# Nanobody design against a Dps protein

The starting design was a 118-residue nanobody (VHH) modeled against a largely helical face of Dps, a DNA-binding ferritin-like protein. All structures here were computed, so every effect on binding is a prediction rather than a measurement.

Target sequence: MATFVEFISQLHSAKQQSIVWHHQTTCFEVHKTLNNFYDEILGLIDGLVESTSGVYGRPQGYSVQTLKDYVDVQTTYNYFVDLYNYIQTQRAGVYQDTWIQNQIDEVAQLVAETTYLLTLD

Starting nanobody: EVQLVESGGGLVQPGGSLRLSCAASDYLSNFAAVGWYRQAPGKGREFVAAIALNGFTKYADSVKGRFTISRDNSKNTVYLQMNSLRAEDTAVYYCAAKSRDDIRRDYWGQGTQVTVSS

Here is the predicted structure of the unmutated complex.
């Protein structure tokens, strides 16, 4: 199970990865879909960290994953499918307050929507 | 080869309901998305509704609040519940699916006719 800071670090990594792929893709629908994702996920990350820090203190030990260059829409789709599965399997190790888990639901829904929108051409 | 078979079409009065079924010859987990498109005489094929692998659903604005997409993974079947049907819903309805392993690859059913007439 992921700790809170590990969980947030994964979301930061997804944000940065989607920004890089947004700049590199030549597919207009992928470009727009990634733009919406990183804009929305930033707000969700901020809300989670700020509200949780008020109760549990400021997390330390953030890390980010090595960024990969864009390959194709299939690779990007697979990344977001894996991210959704990560969120849903690791969230049980994060704080169990219902209002924190509700915010994680918003993250999961954004990732789920992103995986669908990536299937569109 | 993947096959999609639609059923449940027919003739119905305005305000009525129908439920369409799309039976897949493969596990639903092998599709990134499964959905419904429709084509009225003399018009292009238009999106109706879809359900993604992770359960996310999307609807065309023209059907929101009246149509509901759902699935039964044990039966490898996707459903479209159509309520409050209108004359403009008259069309051939096609099931379409996108492969999980090649999301640009589409599979199409043969279609089922829905006719809304008084």
């Amino acid at each position: 199970m992921a700790t809170f800071v590990e969980f947030i670090s994964q979301l930061h990594s997804a944000k940065q990865q989607s920004i890089v792929w947004h700049h590199q893709t030549t597919c207009f629908e992928v470009h727009k879909t990634l733009n919406n994702f990183y804009d929305e996920i930033l707000g969700l990350i901020d809300g989670l960290v700020e509200s949780t820090s008020g109760v549990y203190g400021r997390p330390q030990g953030y890390s980010v994953q090595t960024l990969k260059d864009y390959v194709d829409v299939q690779t990007t789709y697979n990344y977001f499918v894996d991210l959704y599965n990560y969120i849903q399997t690791q969230r049980a190790g994060v704080y169990q307050d219902t209002w924190i888990q509700n915010q994680i639901d918003e993250v999961a829904q954004l990732v789920a929507e992103t995986t669908y929108l990536l299937t569109l051409d | 080869e993947v096959q999609l078979v639609e059923s449940g079409g027919g003739l119905v009065q305005p305000g009525g309901s129908l439920r369409l079924s799309c039976a897949a010859s493969d596990y639903l987990s092998n599709f990134a998305a499964v959905g419904w498109y429709r084509q009225a005489p003399g018009k292009g094929r238009e999106f109706v509704a879809a359900i993604a692998l992770n359960g996310f659903t999307k609807y065309a604005d023209s059907v929101k609040g009246r149509f509901t997409i759902s699935r039964d993974n044990s039966k490898n079947t996707v459903y479209l519940q159509m309520n409050s049907l209108r004359a403009e819903d008259t069309a051939v309805y096609y099931c379409a699916a996108k492969s999980r392993d090649d999301i640009r690859r589409d599979y199409w059913g043969q279609g089922t006719q829905v006719t809304v007439s008084s």

Numbering is sequential along each chain, with no antibody scheme applied. The nanobody's CDR2 gathered around target Tyr116 and reached target Tyr84, Ala112, Glu113 and Thr115. Its CDR1 touched target Tyr77, while CDR3 ran from target Val73 and Gln74 to the chain's end at Asp121. Each mutant was made from, and compared with, the current lead, initially this design.

## 1. I103P and R104Q

Together, I103P and R104Q were predicted to be very harmful. Binder Ile103 had rested against target Val73, Tyr77 and Thr119, with a backbone hydrogen bond to Gln74, while binder Arg104 reached target Asp121. The mutant could not be placed reliably. Proline lacks a backbone NH and glutamine lacks arginine's charge, so either could have mattered.

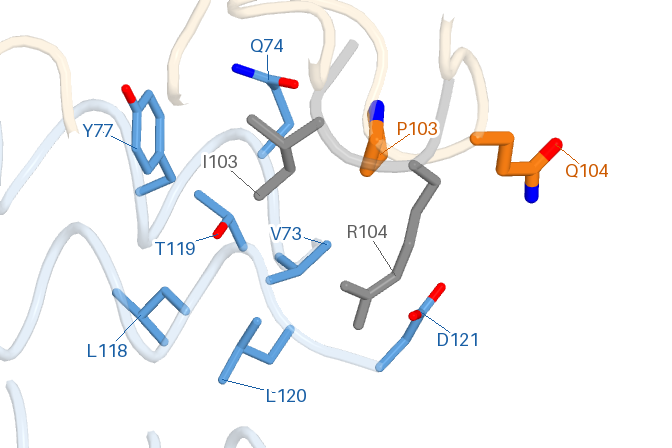
I103P and R104Q, laid onto the earlier pose near target Val73, Gln74 and Asp121, with old side chains gray, new ones orange and target residues blue. Dashes in these pictures mark polar contacts in a single prediction; the text counts only contacts that most of the models share.

## 2. D106R

D106R was computed to be unfavorable. Binder Asp106 had made no lasting contact, whereas arginine formed a salt bridge with target Asp121. That apparently attractive pairing did not explain the result.

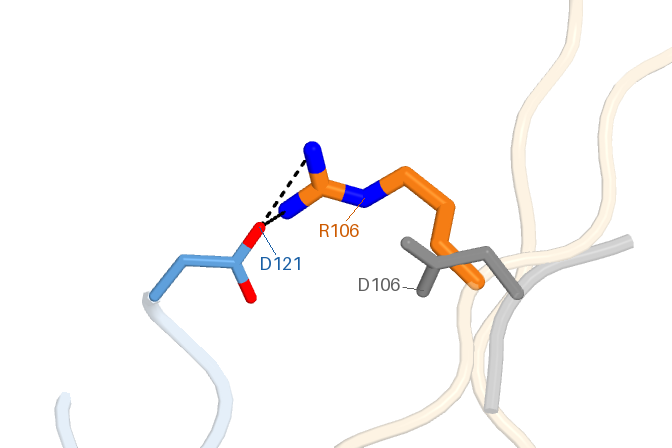
D106R with target Asp121.

## 3. R104G

The prediction for R104G was strongly unfavorable, with no dependable binding pose. Binder Arg104 had lain against target Val73 and Asp121 and hydrogen-bonded to the Leu120 backbone. Glycine removed the side chain and may also have loosened CDR3.

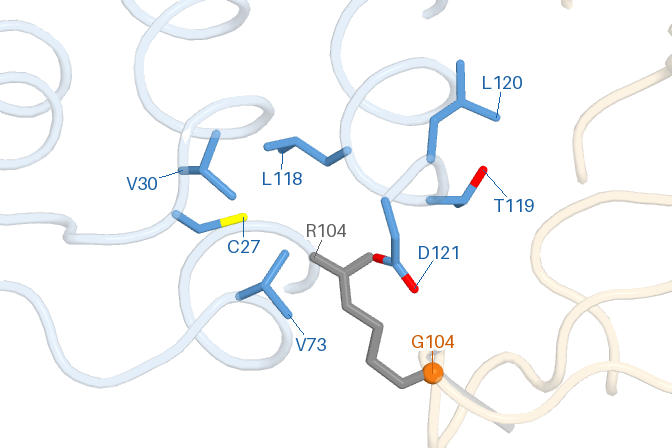
R104G near target Val73, Leu120 and Asp121.

## 4. K98S

K98S was predicted to do great harm, leaving the nanobody's placement uncertain. Binder Lys98 had touched target Thr119 and hydrogen-bonded to its backbone. Serine was probably too short to reach.

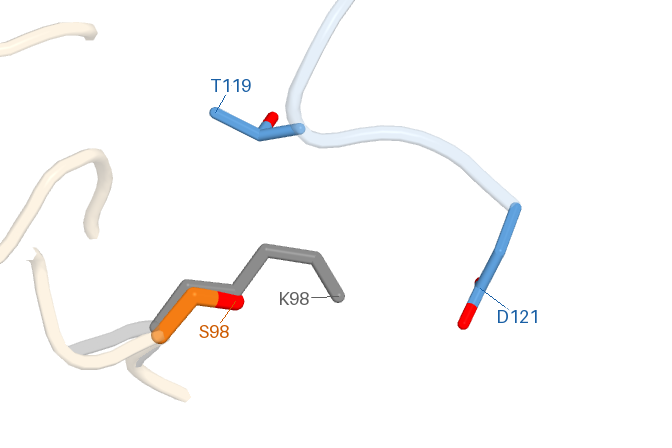
K98S, laid onto the earlier pose, with target Thr119 and Asp121.

## 5. A32Q and K58L

Pairing A32Q with K58L was computed to be highly unfavorable. Binder Ala32 had sat against target Tyr77, and binder Lys58 against target Tyr116, but the mutant found no convincing pose. Glutamine may have crowded a tight spot, though its effect was not separated from leucine's.

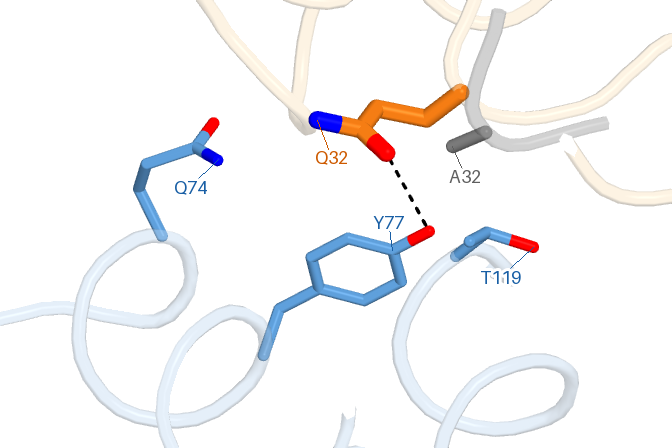
A32Q near target Gln74, Tyr77 and Thr119.

## 6. A50I and K58W

A50I with K58W was predicted to be severely harmful. Both original binder residues had bordered target Tyr116, and both replacements were bulkier. No reliable pose emerged, perhaps because too little room remained for the tyrosine ring.

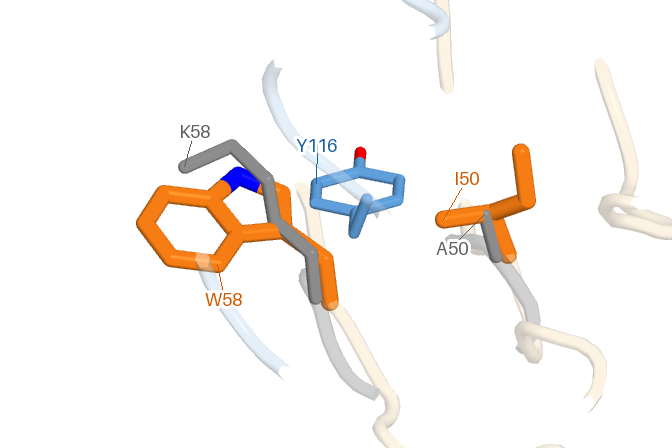
K58W and A50I with target Tyr116.

## 7. R104L

R104L was computed to be unfavorable. Leucine kept the contact with target Val73 but lost those with Asp121 and the Leu120 backbone. Binder Ile103 also traded target Thr119 for Gln74. Leucine apparently replaced arginine's nonpolar stem but not its polar tip.

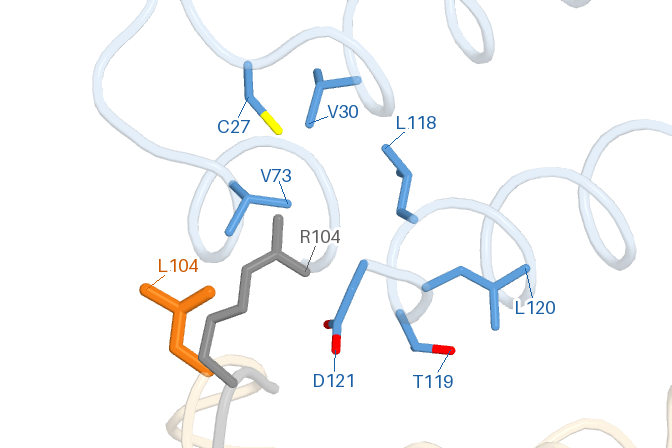
R104L near target Val73, Leu120 and Asp121.

## 8. N54D and F56Y

Combined, N54D and F56Y were predicted to be harmless but no real improvement, so the current lead stayed. Binder Asp54 still met target Tyr84 and Ala112 but lacked asparagine's hydrogen bond to Thr115. Binder Tyr56 covered target Ala112, Glu113 and Tyr116 as phenylalanine had, and binder Arg104 gained a hydrogen bond to the target Thr119 backbone. Similar side-chain shapes probably preserved the fit.

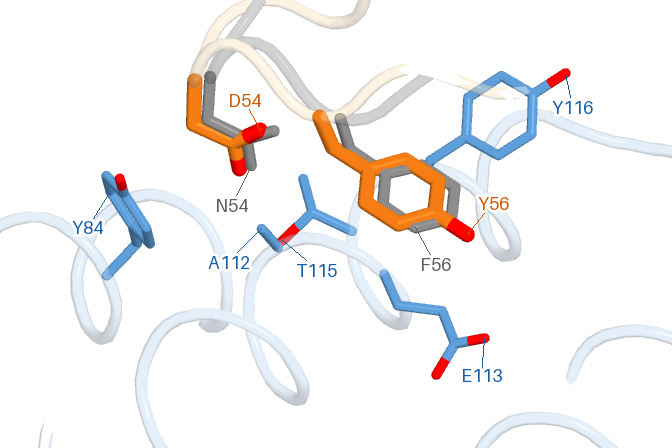
F56Y and N54D with target Tyr84, Ala112, Glu113, Thr115 and Tyr116.

## 9. K58E and R100H

K58E with R100H was computed to be favorable, and this mutant became the current lead. Binder Glu58 added a hydrogen bond to target Tyr116, which lysine had merely touched. Binder His100 kept the backbone hydrogen bond to target Gln74, added one to Tyr77, and nestled against Tyr77 and Val81.

Either mutation could have supplied the gain. It came even though binder Asn54 lost its bond to target Thr115 and binder Asp106 now lay near the like-charged target Asp121.

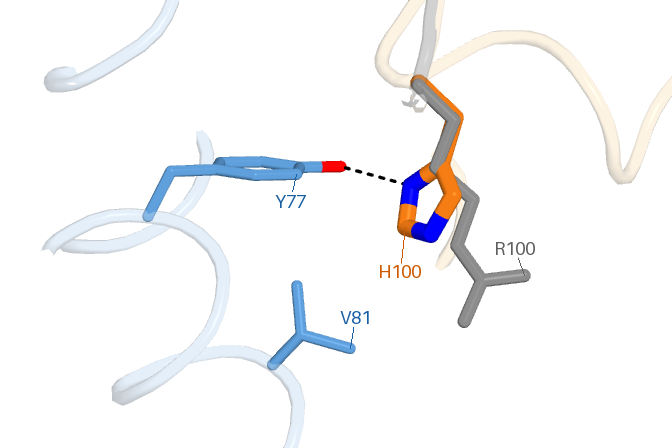
R100H with target Tyr77 and Val81.

## 10. A52F, L53F, F56N and R104T

The combination of A52F, L53F, F56N and R104T was predicted to be very harmful, and no trustworthy pose remained. It added bulk at binder Ala52, beside target Tyr116, and at binder Leu53, which had grazed target Tyr77. It also removed the binder's Phe56 ring and shortened Arg104 beside target Val73. No single cause could be identified.

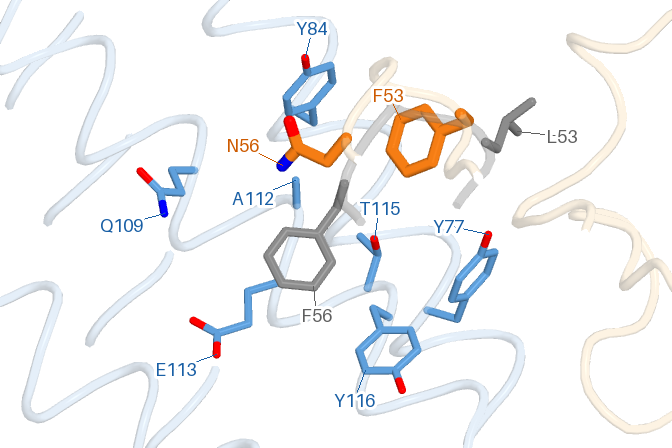
F56N and L53F near target Tyr77, Tyr84, Glu113 and Tyr116.

## 11. N54P and F56L

N54P plus F56L was computed to be strongly unfavorable. Binder Pro54 retained the contacts with target Tyr84 and Ala112, but binder Leu56 reached only Glu113 and Tyr116, losing Ala112. Binder Glu58 also lost its hydrogen bond to target Tyr116. A constrained backbone or the missing ring may have disturbed CDR2.

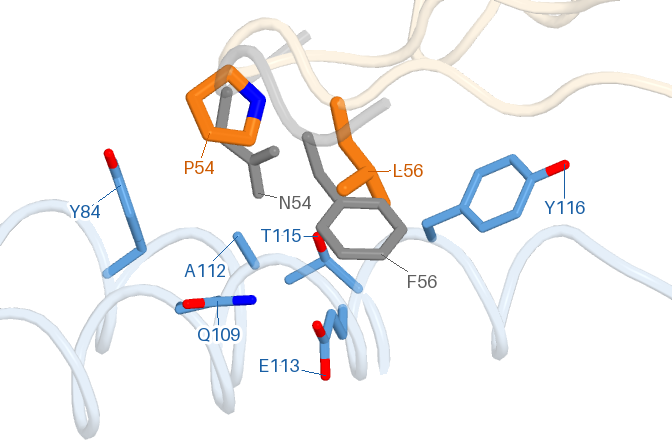
F56L and N54P with target Tyr84, Ala112, Glu113 and Tyr116.

## 12. N54G

On its own, N54G was predicted to be very harmful. Binder Asn54 had leaned on target Tyr84 and Ala112, whereas glycine only brushed Tyr84. Farther away, binder Lys98 lost a salt bridge that it made with target Asp121 in the current lead. In this setting, nothing appeared to compensate for those losses.

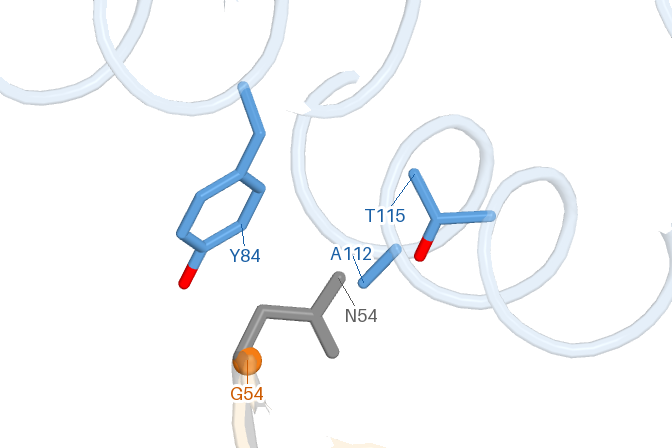
N54G near target Tyr84, Ala112 and Thr115.

## 13. E58D

E58D was predicted to be helpful and was carried forward. Like glutamate, binder Asp58 touched and hydrogen-bonded to target Tyr116, so the contacts did not explain the gain. The shorter side chain may have held its carboxylate in place more easily.

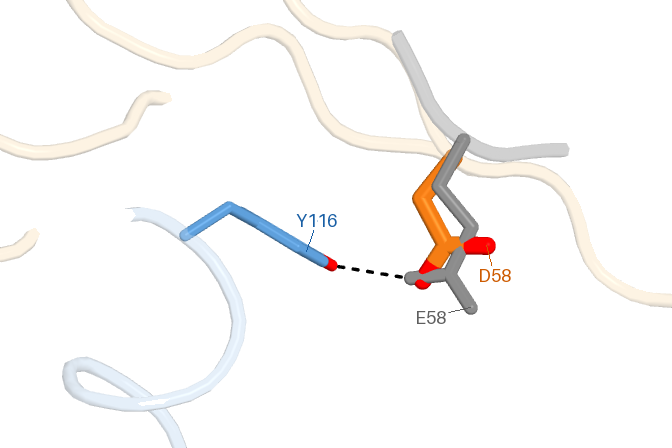
E58D with target Tyr116.

## 14. I103H

I103H was computed to be highly unfavorable, and the mutant had no well-defined pose. Binder Ile103 had fitted among target Val73, Gln74, Tyr77 and Thr119. A flat, polar ring probably suited this partly hydrophobic site poorly.

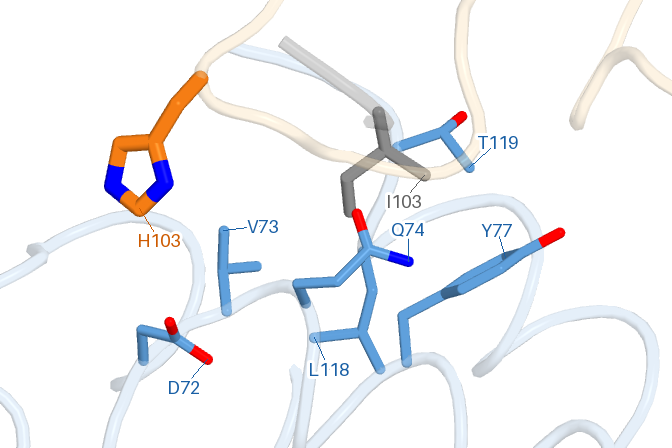
I103H, laid onto the earlier pose, with target Val73, Gln74, Tyr77 and Thr119.

## 15. N54G, S99R, H100R and D106R

Taken together, N54G, S99R, H100R and D106R were computed to be favorable, and all four entered the current lead. Binder Arg106 replaced a like-charge approach to target Asp121 with a salt bridge. Binder Arg100 kept its backbone bond to target Gln74 and its contact with Tyr77, but gave up Val81 and the Tyr77 hydrogen bond. Binder position 99 still had no stable partner.

Binder Gly54 scarcely reached target Tyr84, and both it and binder Phe56 lost target Ala112. However, binder Leu53 now settled against target Val81, Tyr84 and Thr115, possibly compensating. N54G and D106R had each been unfavorable alone in earlier leads, so their effects seemed to depend on context, and no one mutation could be credited.

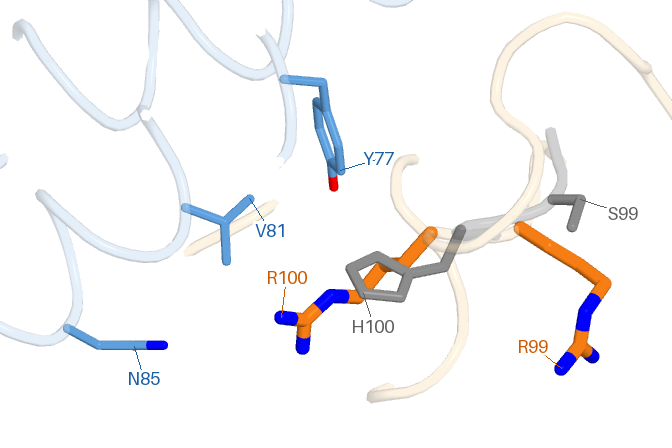
H100R and S99R near target Tyr77, Val81 and Asn85.

## 16. D101L and D102I

D101L with D102I was predicted to be harmful. Binder position 101 still only skimmed target Gln74, and position 102 kept its backbone hydrogen bond to it. Binder Arg104 even gained contacts with target Leu120 and Asp121. The contacts left the decline unexplained, though the new hydrophobic side chains may have stayed exposed to water.

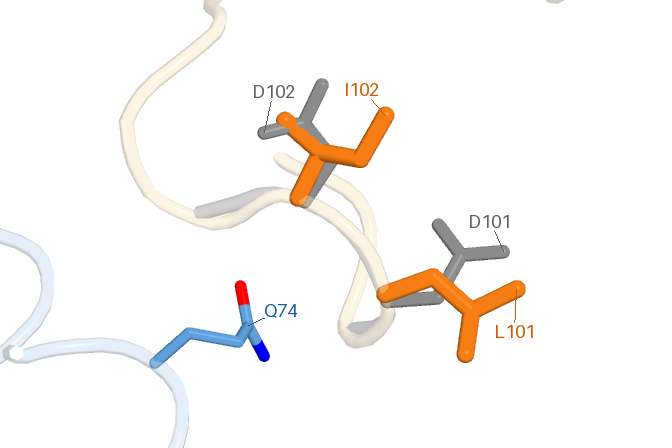
D102I and D101L with target Gln74.

## 17. A52P, G54P, F56V and I103L

A52P, G54P, F56V and I103L were jointly computed to be very unfavorable. Binder Pro52 still met target Tyr116 and binder Pro54 gained target Tyr84, but binder Val56 lost phenylalanine's hold on target Glu113 and Tyr116. Binder Leu53 left target Val81, Tyr84 and Thr115, while binder Leu103 no longer reached target Thr119. The damage could have come from either loop.

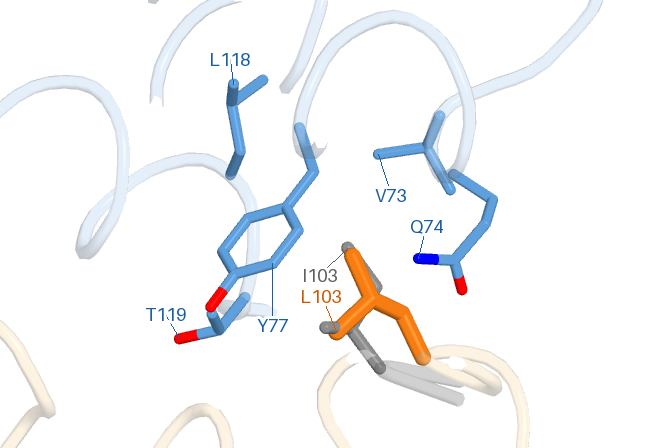
I103L with target Val73, Gln74, Tyr77 and Thr119.

## The resulting design

Mutant 15 was the best overall. Relative to the start it carried N54G, K58D, S99R and D106R, with position 100 back to arginine. It was predicted to be far more favorable, with a confidently modeled interface.

Final nanobody: EVQLVESGGGLVQPGGSLRLSCAASDYLSNFAAVGWYRQAPGKGREFVAAIALGGFTDYADSVKGRFTISRDNSKNTVYLQMNSLRAEDTAVYYCAAKRRDDIRRRYWGQGTQVTVSS

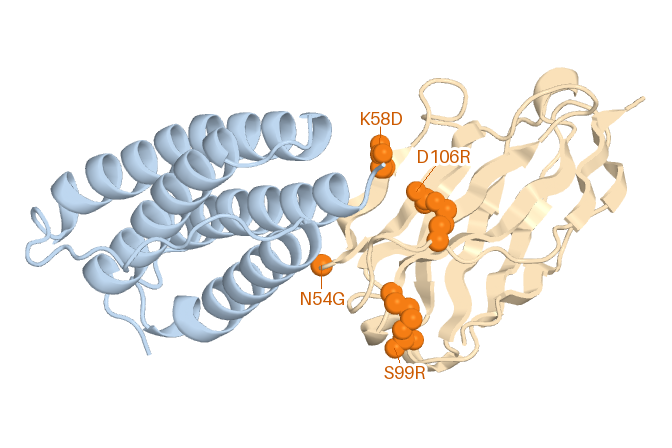
The final complex, with the target pale blue, the binder pale orange and side chains that differed from the start as orange spheres.

## What the predictions favored

Around target Tyr116, the predictions favored a short hydrogen-bond acceptor at binder position 58, an aromatic ring at 56, and alanines at 50 and 52. Binder Leu53 covered target Val81, Tyr84 and Thr115, with glycine at 54 accepted only alongside other changes.

Near target Val73 and Tyr77, the preferred design kept binder Ile103 and a small Ala32, while the backbone at binder positions 100, 102 and 103 hydrogen-bonded to target Gln74. Long, basic side chains served the acidic residues nearby: binder Lys98 and Arg106 paired with target Asp121, and binder Arg104 with target Asp72. Arg106, too, appeared in an improved mutant only in combination.

The predictions argued against shortening binder Lys98 or Arg104 and against replacing Ile103. Combinations that added bulk beside target Tyr116, removed the ring at binder position 56, put proline in CDR2 or made binder positions 101 and 102 hydrophobic also fared poorly. A new salt bridge alone was not enough to improve predicted binding.